Researcher: The target is an RT0821/Lpp0805 family surface protein from Arenibaculum, possibly a single domain of it: MAMILRPWCSSMLLCLLVAGCASQAPSDPVAETGPYATLGTREQVLAAAARQQALDSLASGRTLEWRSPDGGAEGKITPTRSFRADGGSYCREFTEEVNAAGRTDRFTDLRCRTDAGRWLRPKA

The starting minibinder is: MLKVEKMKLIKTKDGYYLLIPVTPYGYAEIKIENLKDLKKVAKSFGFTAEKDEDGNIYVFRPRR

Folding the sequences together gives this model.
């Protein structure tokens, strides 16, 4: 005496492929003409603050890194050389790297400290 | 210029890092190879490295 029980199983897979998501905000990057071109405002402020600290206080050859809180961007600042220019200004060469939006931008720059403590490119 | 009062040393799987609160919402970090390296880095910022009873290391701006 063998009884074969075959349960009826009705399986409905609910697929919502096109859910109304508020992700239609513009995601097109701005022109890639510098390390900050693809950053949001908070990330630009963070990167600028990190650069200020690196130029103010970091010994040449060391790297200061920053990361956005959401993990979408990161950067590195490495002072490479320090000197006093002919006019007496204190100047630093440095390299900077920014990784954002799936790309990495690297550049070197030269800035000199103003009396107000900002680091600006010298006039040509 | 942000006025940084304290930096924190953390240990990660990749080694030691010195965290610098450069904004109210984010940190910058510096890789630290060894304790002598930490002292050099702290000094360049005008800070002093101190160890508590549990062996934790903190980096402070000395008061005047």
């Amino acid at each position: 005496m063998a009884m074969i029980l075959r349960p009826w199983c009705s399986s409905m897979l609910l697929c919502l492929l096109v859910a109304g998501c508020a992700s239609q905000a513009p995601s097109d990057p701005v022109a890639e003409t510098g390390p900050y071109a693809t950053l949001g405002t908070r990330e630009q402020v963070l990167a600028a603050a990190a650069r200020q600290q690196a130029l103010d206080s970091l010994a040449s050859g060391r790297t200061l890194e920053w990361r956005s809180p959401d993990g979408g961007a990161e950067g590195k600042i490495t002072p490479t050389r320090s000197f006093r220019a002919d006019g007496g200004s204190y100047c630093r060469e440095f390299t900077e790297e920014v990784n954002a939006a799936g790309r990495t931008d690297r550049f070197t720059d030269l800035r000199c400290r103003t009396d107000a403590g900002r680091w600006l490119r010298p006039k040509a | 210029m942000l006025k940084v009062e304290k930096m924190k040393l953390i240990k990660t799987k990749d080694g030691y890092y010195l965290l610098i609160p450069v904004t109210p919402y984010g940190y910058a970090e510096i890789k630290i190879e060894n304790l002598k390296d930490l002292k050099k880095v702290a000094k360049s910022f005008g800070f002093t490295a101190e160890k508590d009873e549990d062996g934790n290391i903190y980096v402070f701006r000395p008061r005047r």

Modeller: All structures here, and all judgements of whether binding rises, falls or holds, are computed rather than measured.

Researcher: Does p.Phe45Tyr, in the binder's helix, help or harm? The starting design has no reliable pose, so Phe45 has no assignable contacts.

Modeller: It harms predicted binding. The pose stays uncertain with the added hydroxyl, so contacts offer no explanation.

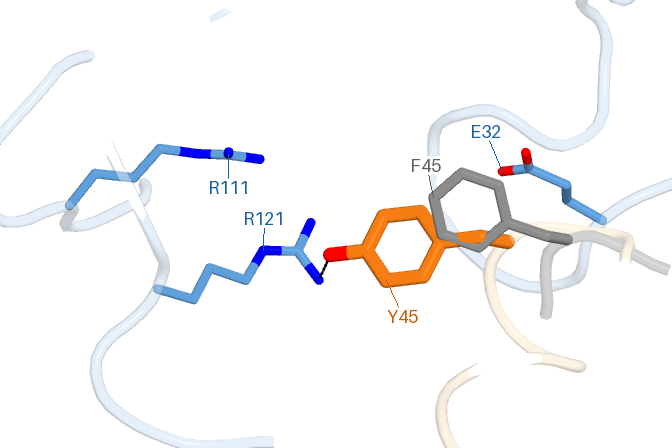
p.Phe45Tyr near target Glu32, Arg111 and Arg121, with the old binder overlaid on the new pose, the old side chain gray, the new one orange and target residues blue. These views use one predicted model apiece and draw its polar contacts as dashes; the discussion ignores those that don't recur across predictions.

Researcher: How would p.Ile20Val change engagement? Ile20, in the binder's second strand, has no established partner either.

Modeller: Modelled engagement weakens. Valine is a carbon smaller, but no dependable pose shows why that matters.

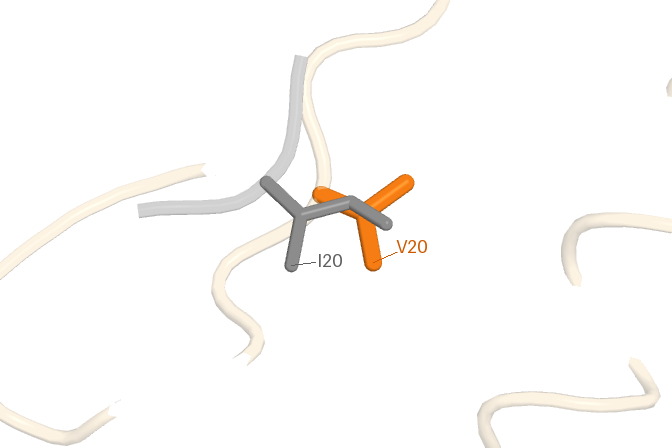
p.Ile20Val, old binder overlaid on the new pose, with no target residue close enough to draw.

Researcher: Is p.Thr23Leu/p.Ser44His stronger or weaker? These are strand and helix positions, again without known contacts.

Modeller: Weaker, by prediction. The binder still has no settled placement, and neither substitution can be singled out.

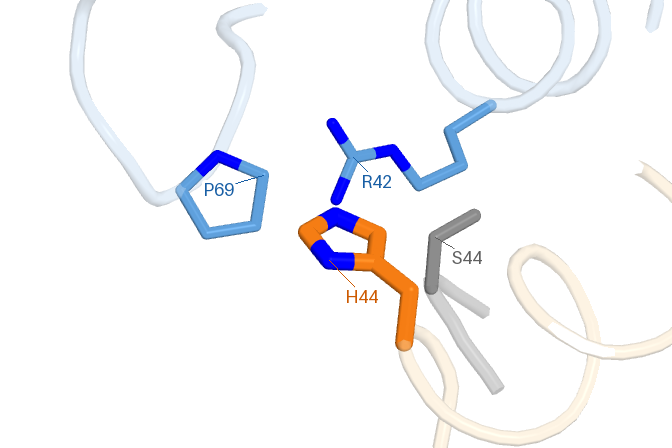
p.Ser44His near target Arg42 and Pro69, old binder overlaid on the new pose.

Researcher: What is expected of p.Tyr25Leu, at a loop residue whose partners are unknown?

Modeller: Binding is likely impaired. Exchanging the ring for an aliphatic side chain leaves the pose unresolved, so the starting design remains the parent.

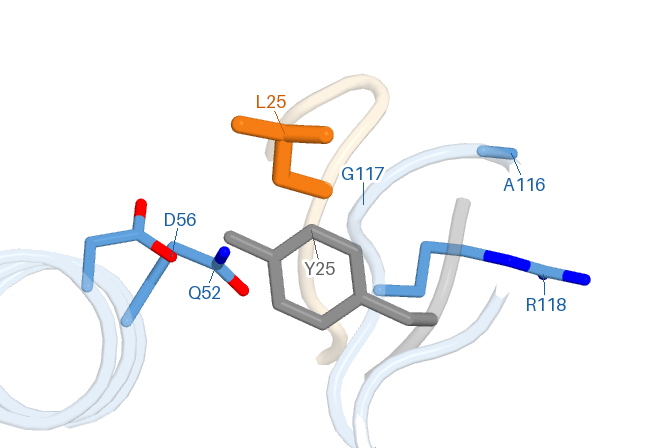
p.Tyr25Leu near target Gln52, Asp56 and Arg118, old binder overlaid on the new pose.

Researcher: Give me a verdict on p.Val22Leu. Val22 is in the second strand, with no defined contacts.

Modeller: Improvement, as predicted. A credible pose appears, with Leu22 against target Leu46, Ala49, Ala50 and Gln53. The longer side chain probably reaches a largely nonpolar helical patch, where small alanines leave it room. This becomes the parent.

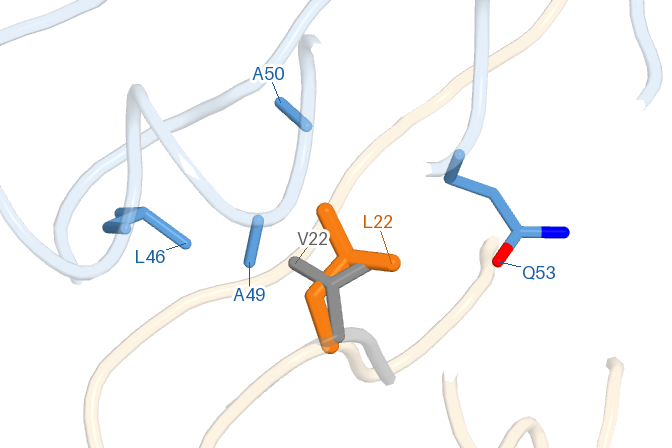
p.Val22Leu with target Leu46, Ala49, Ala50 and Gln53.

Researcher: Does p.Leu2Arg/p.Lys31Leu help or harm? Leu2, near the binder's N-terminus, rests on target Ala49, and Lys31, in the third strand, has a backbone hydrogen bond with target Arg62.

Modeller: It harms predicted binding greatly, and the pose becomes unreliable. A charge beside the nonpolar patch or a disturbed strand could be responsible, but this design cannot separate them.

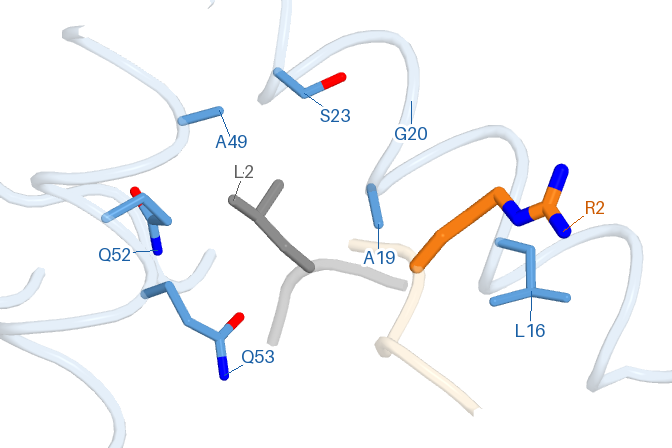
p.Leu2Arg near target Ala49, Gln52 and Gln53, with the variant overlaid on the parent's pose.

Researcher: How would p.Gly26Glu change engagement? Gly26 begins the third strand and just grazes target Leu46.

Modeller: Modelled engagement weakens sharply, with no trustworthy pose left. A long, charged side chain may fit poorly beside that leucine.

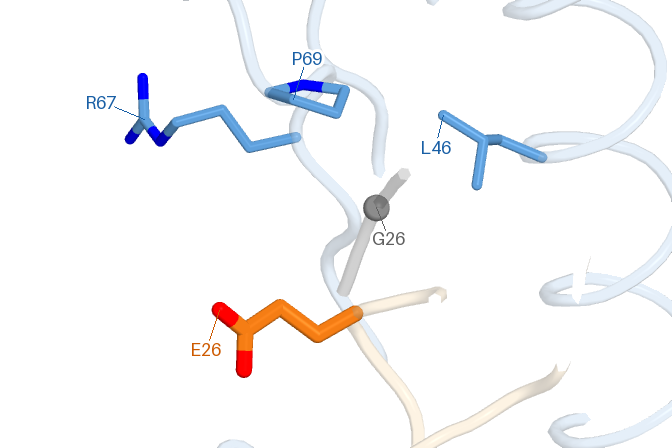
p.Gly26Glu with target Leu46, Arg67 and Pro69.

Researcher: And p.Gly26Leu at that same light contact: stronger or weaker?

Modeller: Much weaker in the prediction, again without a clear pose. Leucine is uncharged, which suggests size is a problem.

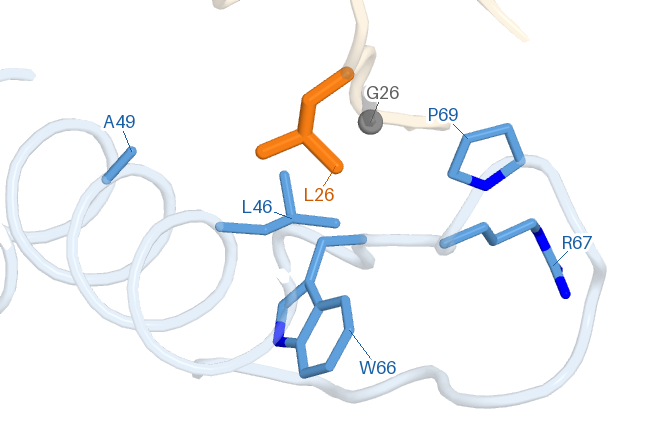
p.Gly26Leu near target Leu46, Trp66 and Pro69, with the variant overlaid on the parent's pose.

Researcher: What is expected of p.Gly26Phe, which puts a ring where glycine brushes target Leu46?

Modeller: Binding is likely badly impaired, and the placement is again uncertain. The space seems too tight for a large side chain.

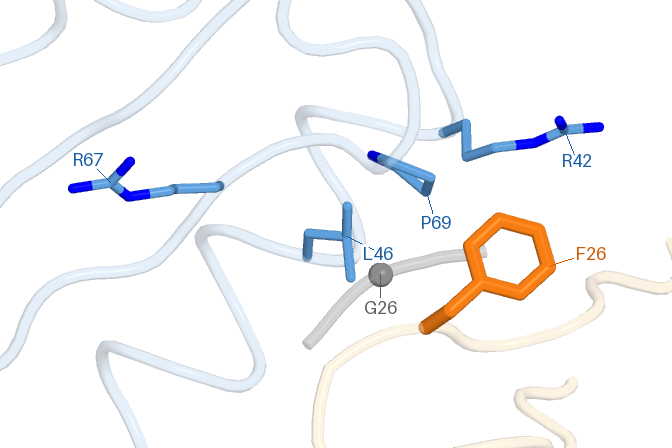
p.Gly26Phe with target Arg42, Leu46, Arg67 and Pro69.

Researcher: A verdict on p.Tyr25Asn/p.Ala28Val? In the parent, Tyr25 lies against target Arg42 and Pro69, and Ala28, in the third strand, against target Leu64.

Modeller: Decline, and a steep predicted one. No convincing pose survives. Losing the ring's packing or crowding the strand with branched valine could each contribute. The parent still carries only p.Val22Leu.

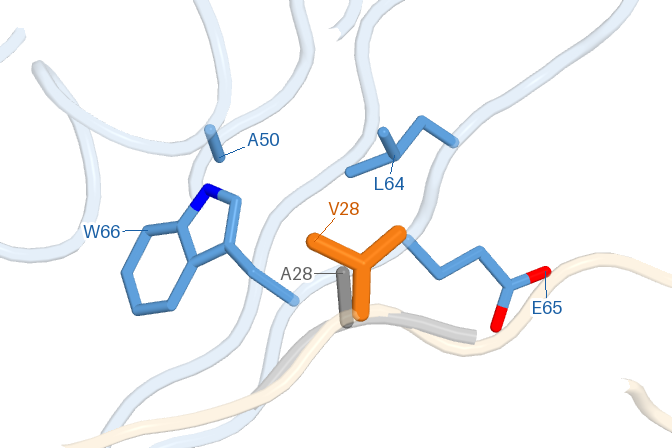
p.Ala28Val near target Ala50, Leu64, Glu65 and Trp66, with the variant overlaid on the parent's pose.

Researcher: Does p.Glu29Lys help or harm? Binder Glu29 pairs backbone to backbone with target Glu65, sits near its like charge, and forms a salt bridge with target Arg67.

Modeller: It helps predicted binding and is carried forward. Lys29 keeps the backbone bond and packs against Glu65. Relieving the repulsion apparently outweighs losing the salt bridge. Binder Met1 also meets target Ala49 and Gln52, while Leu2 leaves Ala49.

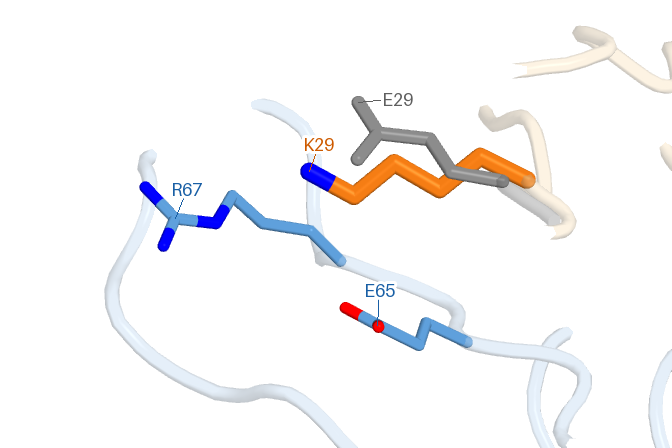
p.Glu29Lys with target Glu65 and Arg67.

Researcher: How would p.Asp37Trp change engagement? Asp37, in the binder's helix, makes a salt bridge with target Arg62.

Modeller: Modelled engagement drops heavily, and the pose is no longer dependable. Tryptophan removes the charge pairing and adds bulk, and either may matter.

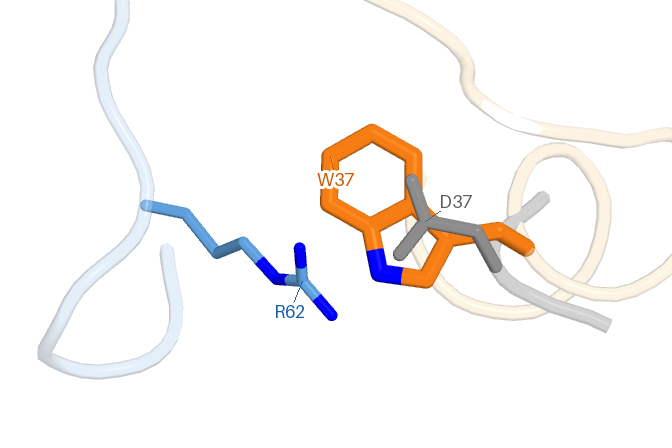
p.Asp37Trp with target Arg62.

Researcher: Stronger or weaker for p.Gly26Ala? The glycine still makes only glancing contact with target Leu46.

Modeller: Stronger, by prediction, giving a new parent. Ala26 nestles against target Leu46 and Pro69. A methyl group plausibly fills a gap too small for glutamate, leucine or phenylalanine. The gain comes although Met1 loses its contacts and binder Thr23 parts from Leu46.

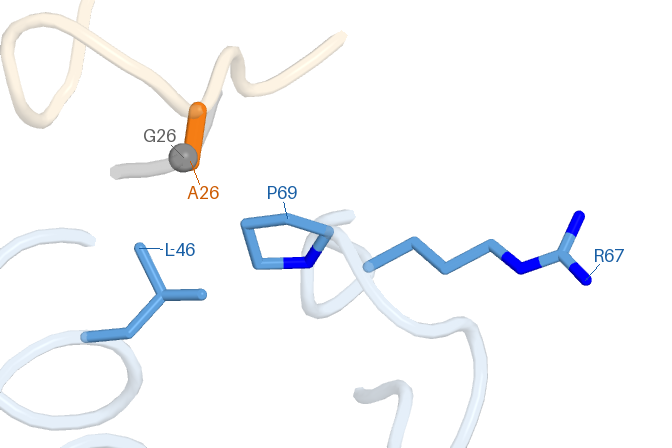
p.Gly26Ala with target Leu46, Arg67 and Pro69.

Researcher: What is expected of p.Ala28Gly/p.Lys29Gln? Ala28 packs against target Leu64, while Lys29 lies along target Glu65 and bonds to its backbone.

Modeller: Binding is likely improved, and both are kept. Gly28 only skims Leu64 and Glu65, while Gln29 retains the backbone bond and packing and adds a hydrogen bond to Glu65. Binder Ile20 now reaches Leu64, and Thr23 returns to target Leu46. The new bond or a closer fit may be the cause, but neither substitution can take the credit alone.

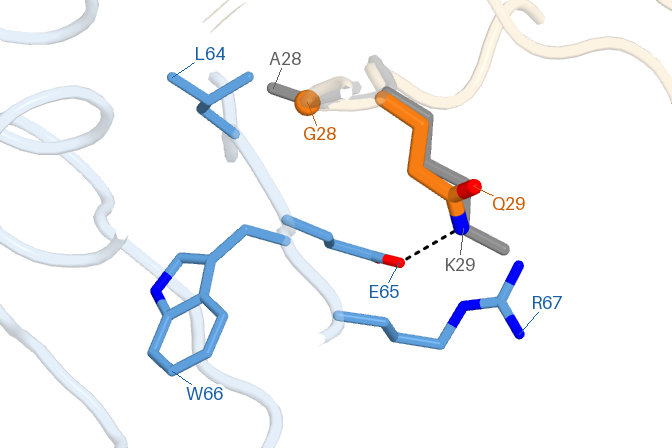
p.Ala28Gly/p.Lys29Gln with target Leu64, Glu65, Trp66 and Arg67.

Researcher: A verdict on p.Gln29Glu, given that Gln29 packs against and hydrogen-bonds with target Glu65?

Modeller: Decline, as computed. The backbone bond persists and the salt bridge to target Arg67 returns, but so does the like charge beside Glu65, and binder Ile20 loses target Leu64. Glutamine and glutamate are similar in shape, which points to charge as the cause. Gln29 stays.

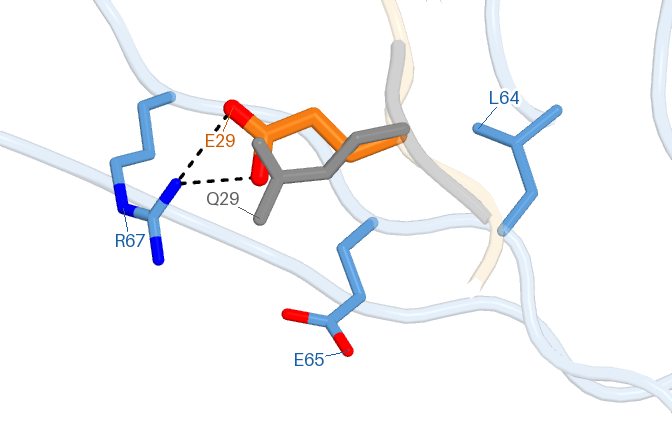
p.Gln29Glu with target Leu64, Glu65 and Arg67.

Researcher: Does p.Tyr27Gln help or harm? Tyr27, in the third strand, lightly touches target Glu65, Trp66 and Arg67.

Modeller: Neither, really, in the prediction. Gln27 makes the same faint contacts, so the ring probably adds little to the interface. The parent keeps tyrosine.

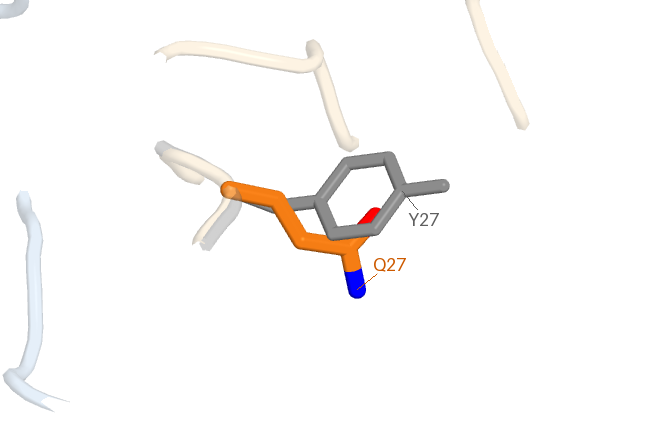
p.Tyr27Gln, with no target residue close enough to draw.

Researcher: How would p.Phe45Tyr change engagement in this parent, where Phe45 sits against target Ser57 and Leu58?

Modeller: Modelled engagement weakens greatly. Tyr45 keeps Ser57 but loses Leu58, and binder Ile20 loses target Leu64. New contacts from binder Met1, Ile30 and Val41, to target Gln52, Leu58 and Arg62 respectively, do not compensate. The hydroxyl may be hard to accommodate at this partly nonpolar spot.

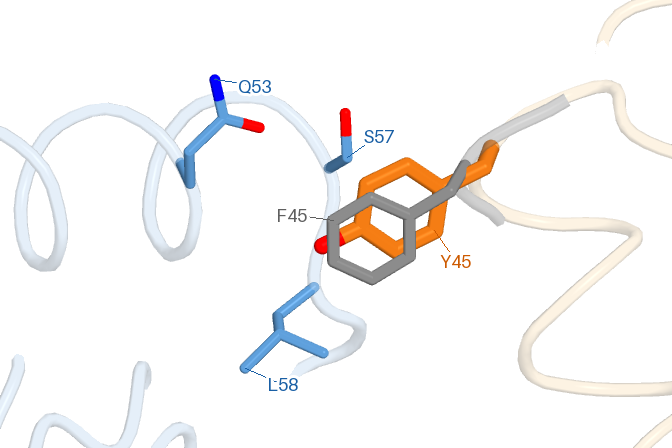
p.Phe45Tyr with target Gln53, Ser57 and Leu58.

Researcher: Stronger or weaker for p.Leu2Ile? Leu2 now only brushes target Gln53.

Modeller: Neither; predicted binding is about equal. Ile2 has no lasting target contact, suggesting this position is peripheral. The parent is unchanged.

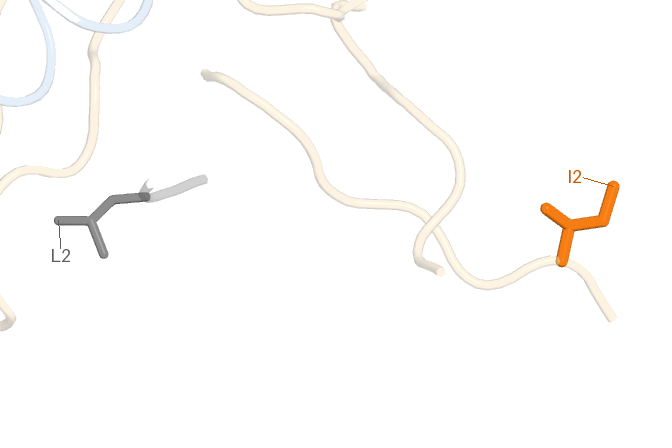
p.Leu2Ile, old binder overlaid on the new pose, with no target residue close enough to draw.

Researcher: What is expected of p.Phe45Leu, replacing the ring that rests on target Ser57 and Leu58?

Modeller: Binding is likely comparable, and Phe45 stays. Leu45 only grazes target Gln53 and Ser57, binder Val41 gains target Arg62, and Ile20 loses target Leu64. Leucine gives up the same contacts as tyrosine at little cost, so tyrosine's trouble more likely lies in its added polarity or length.

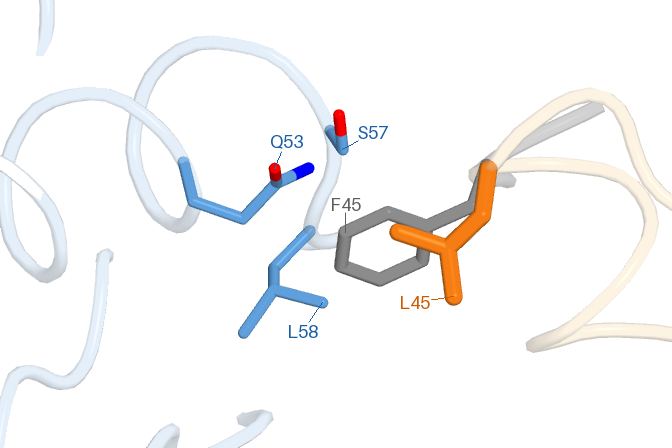
p.Phe45Leu with target Gln53, Ser57 and Leu58.

Researcher: Which design comes out best overall?

Modeller: The one carrying p.Val22Leu/p.Gly26Ala/p.Ala28Gly/p.Glu29Gln. It has a confidently modelled interface and is predicted to bind far better than the start. Its sequence is: MLKVEKMKLIKTKDGYYLLIPLTPYAYGQIKIENLKDLKKVAKSFGFTAEKDEDGNIYVFRPRR

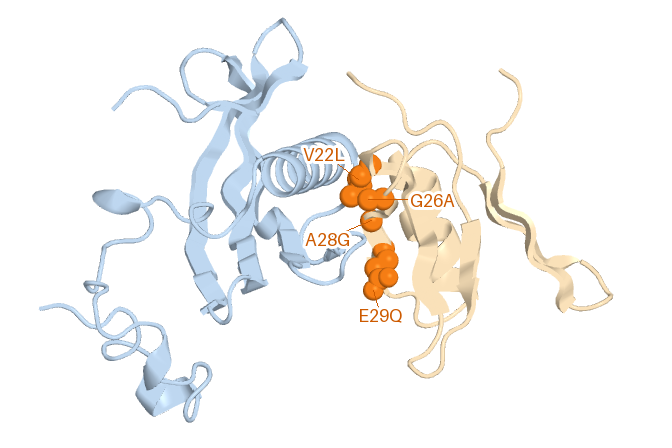
The final complex, target pale blue and binder pale orange, with side chains that differ from the start as orange spheres.

Researcher: What does this target want from a binder?

Modeller: The predictions favor nonpolar side chains sized to its helical patch. Binder Leu22 covers target Leu46, Ala49, Ala50 and Gln53, flanked by binder Val4, Ile20 and Thr23. Position 26 suits alanine, against target Leu46 and Pro69.

They also favor pairing with the target's strand. Binder position 29 bonds to the backbone of target Glu65 and does better as glutamine or lysine than as glutamate. Binder Ile20 and Ile30 cover target Leu64, and glycine serves at 28, though it appears only together with the change to Gln29.

Target Arg62 is held by a salt bridge from binder Asp37 and a backbone hydrogen bond involving binder Lys31. Binder Ser44 bonds to the backbone of target Ser57, and position 45 nearby prefers nonpolar phenylalanine or leucine. Positions 2 and 27 each tolerate the one substitution made there alone.

The predictions argue against bulk at binder position 26, an acid facing target Glu65, tryptophan in place of Asp37, and tyrosine at 45.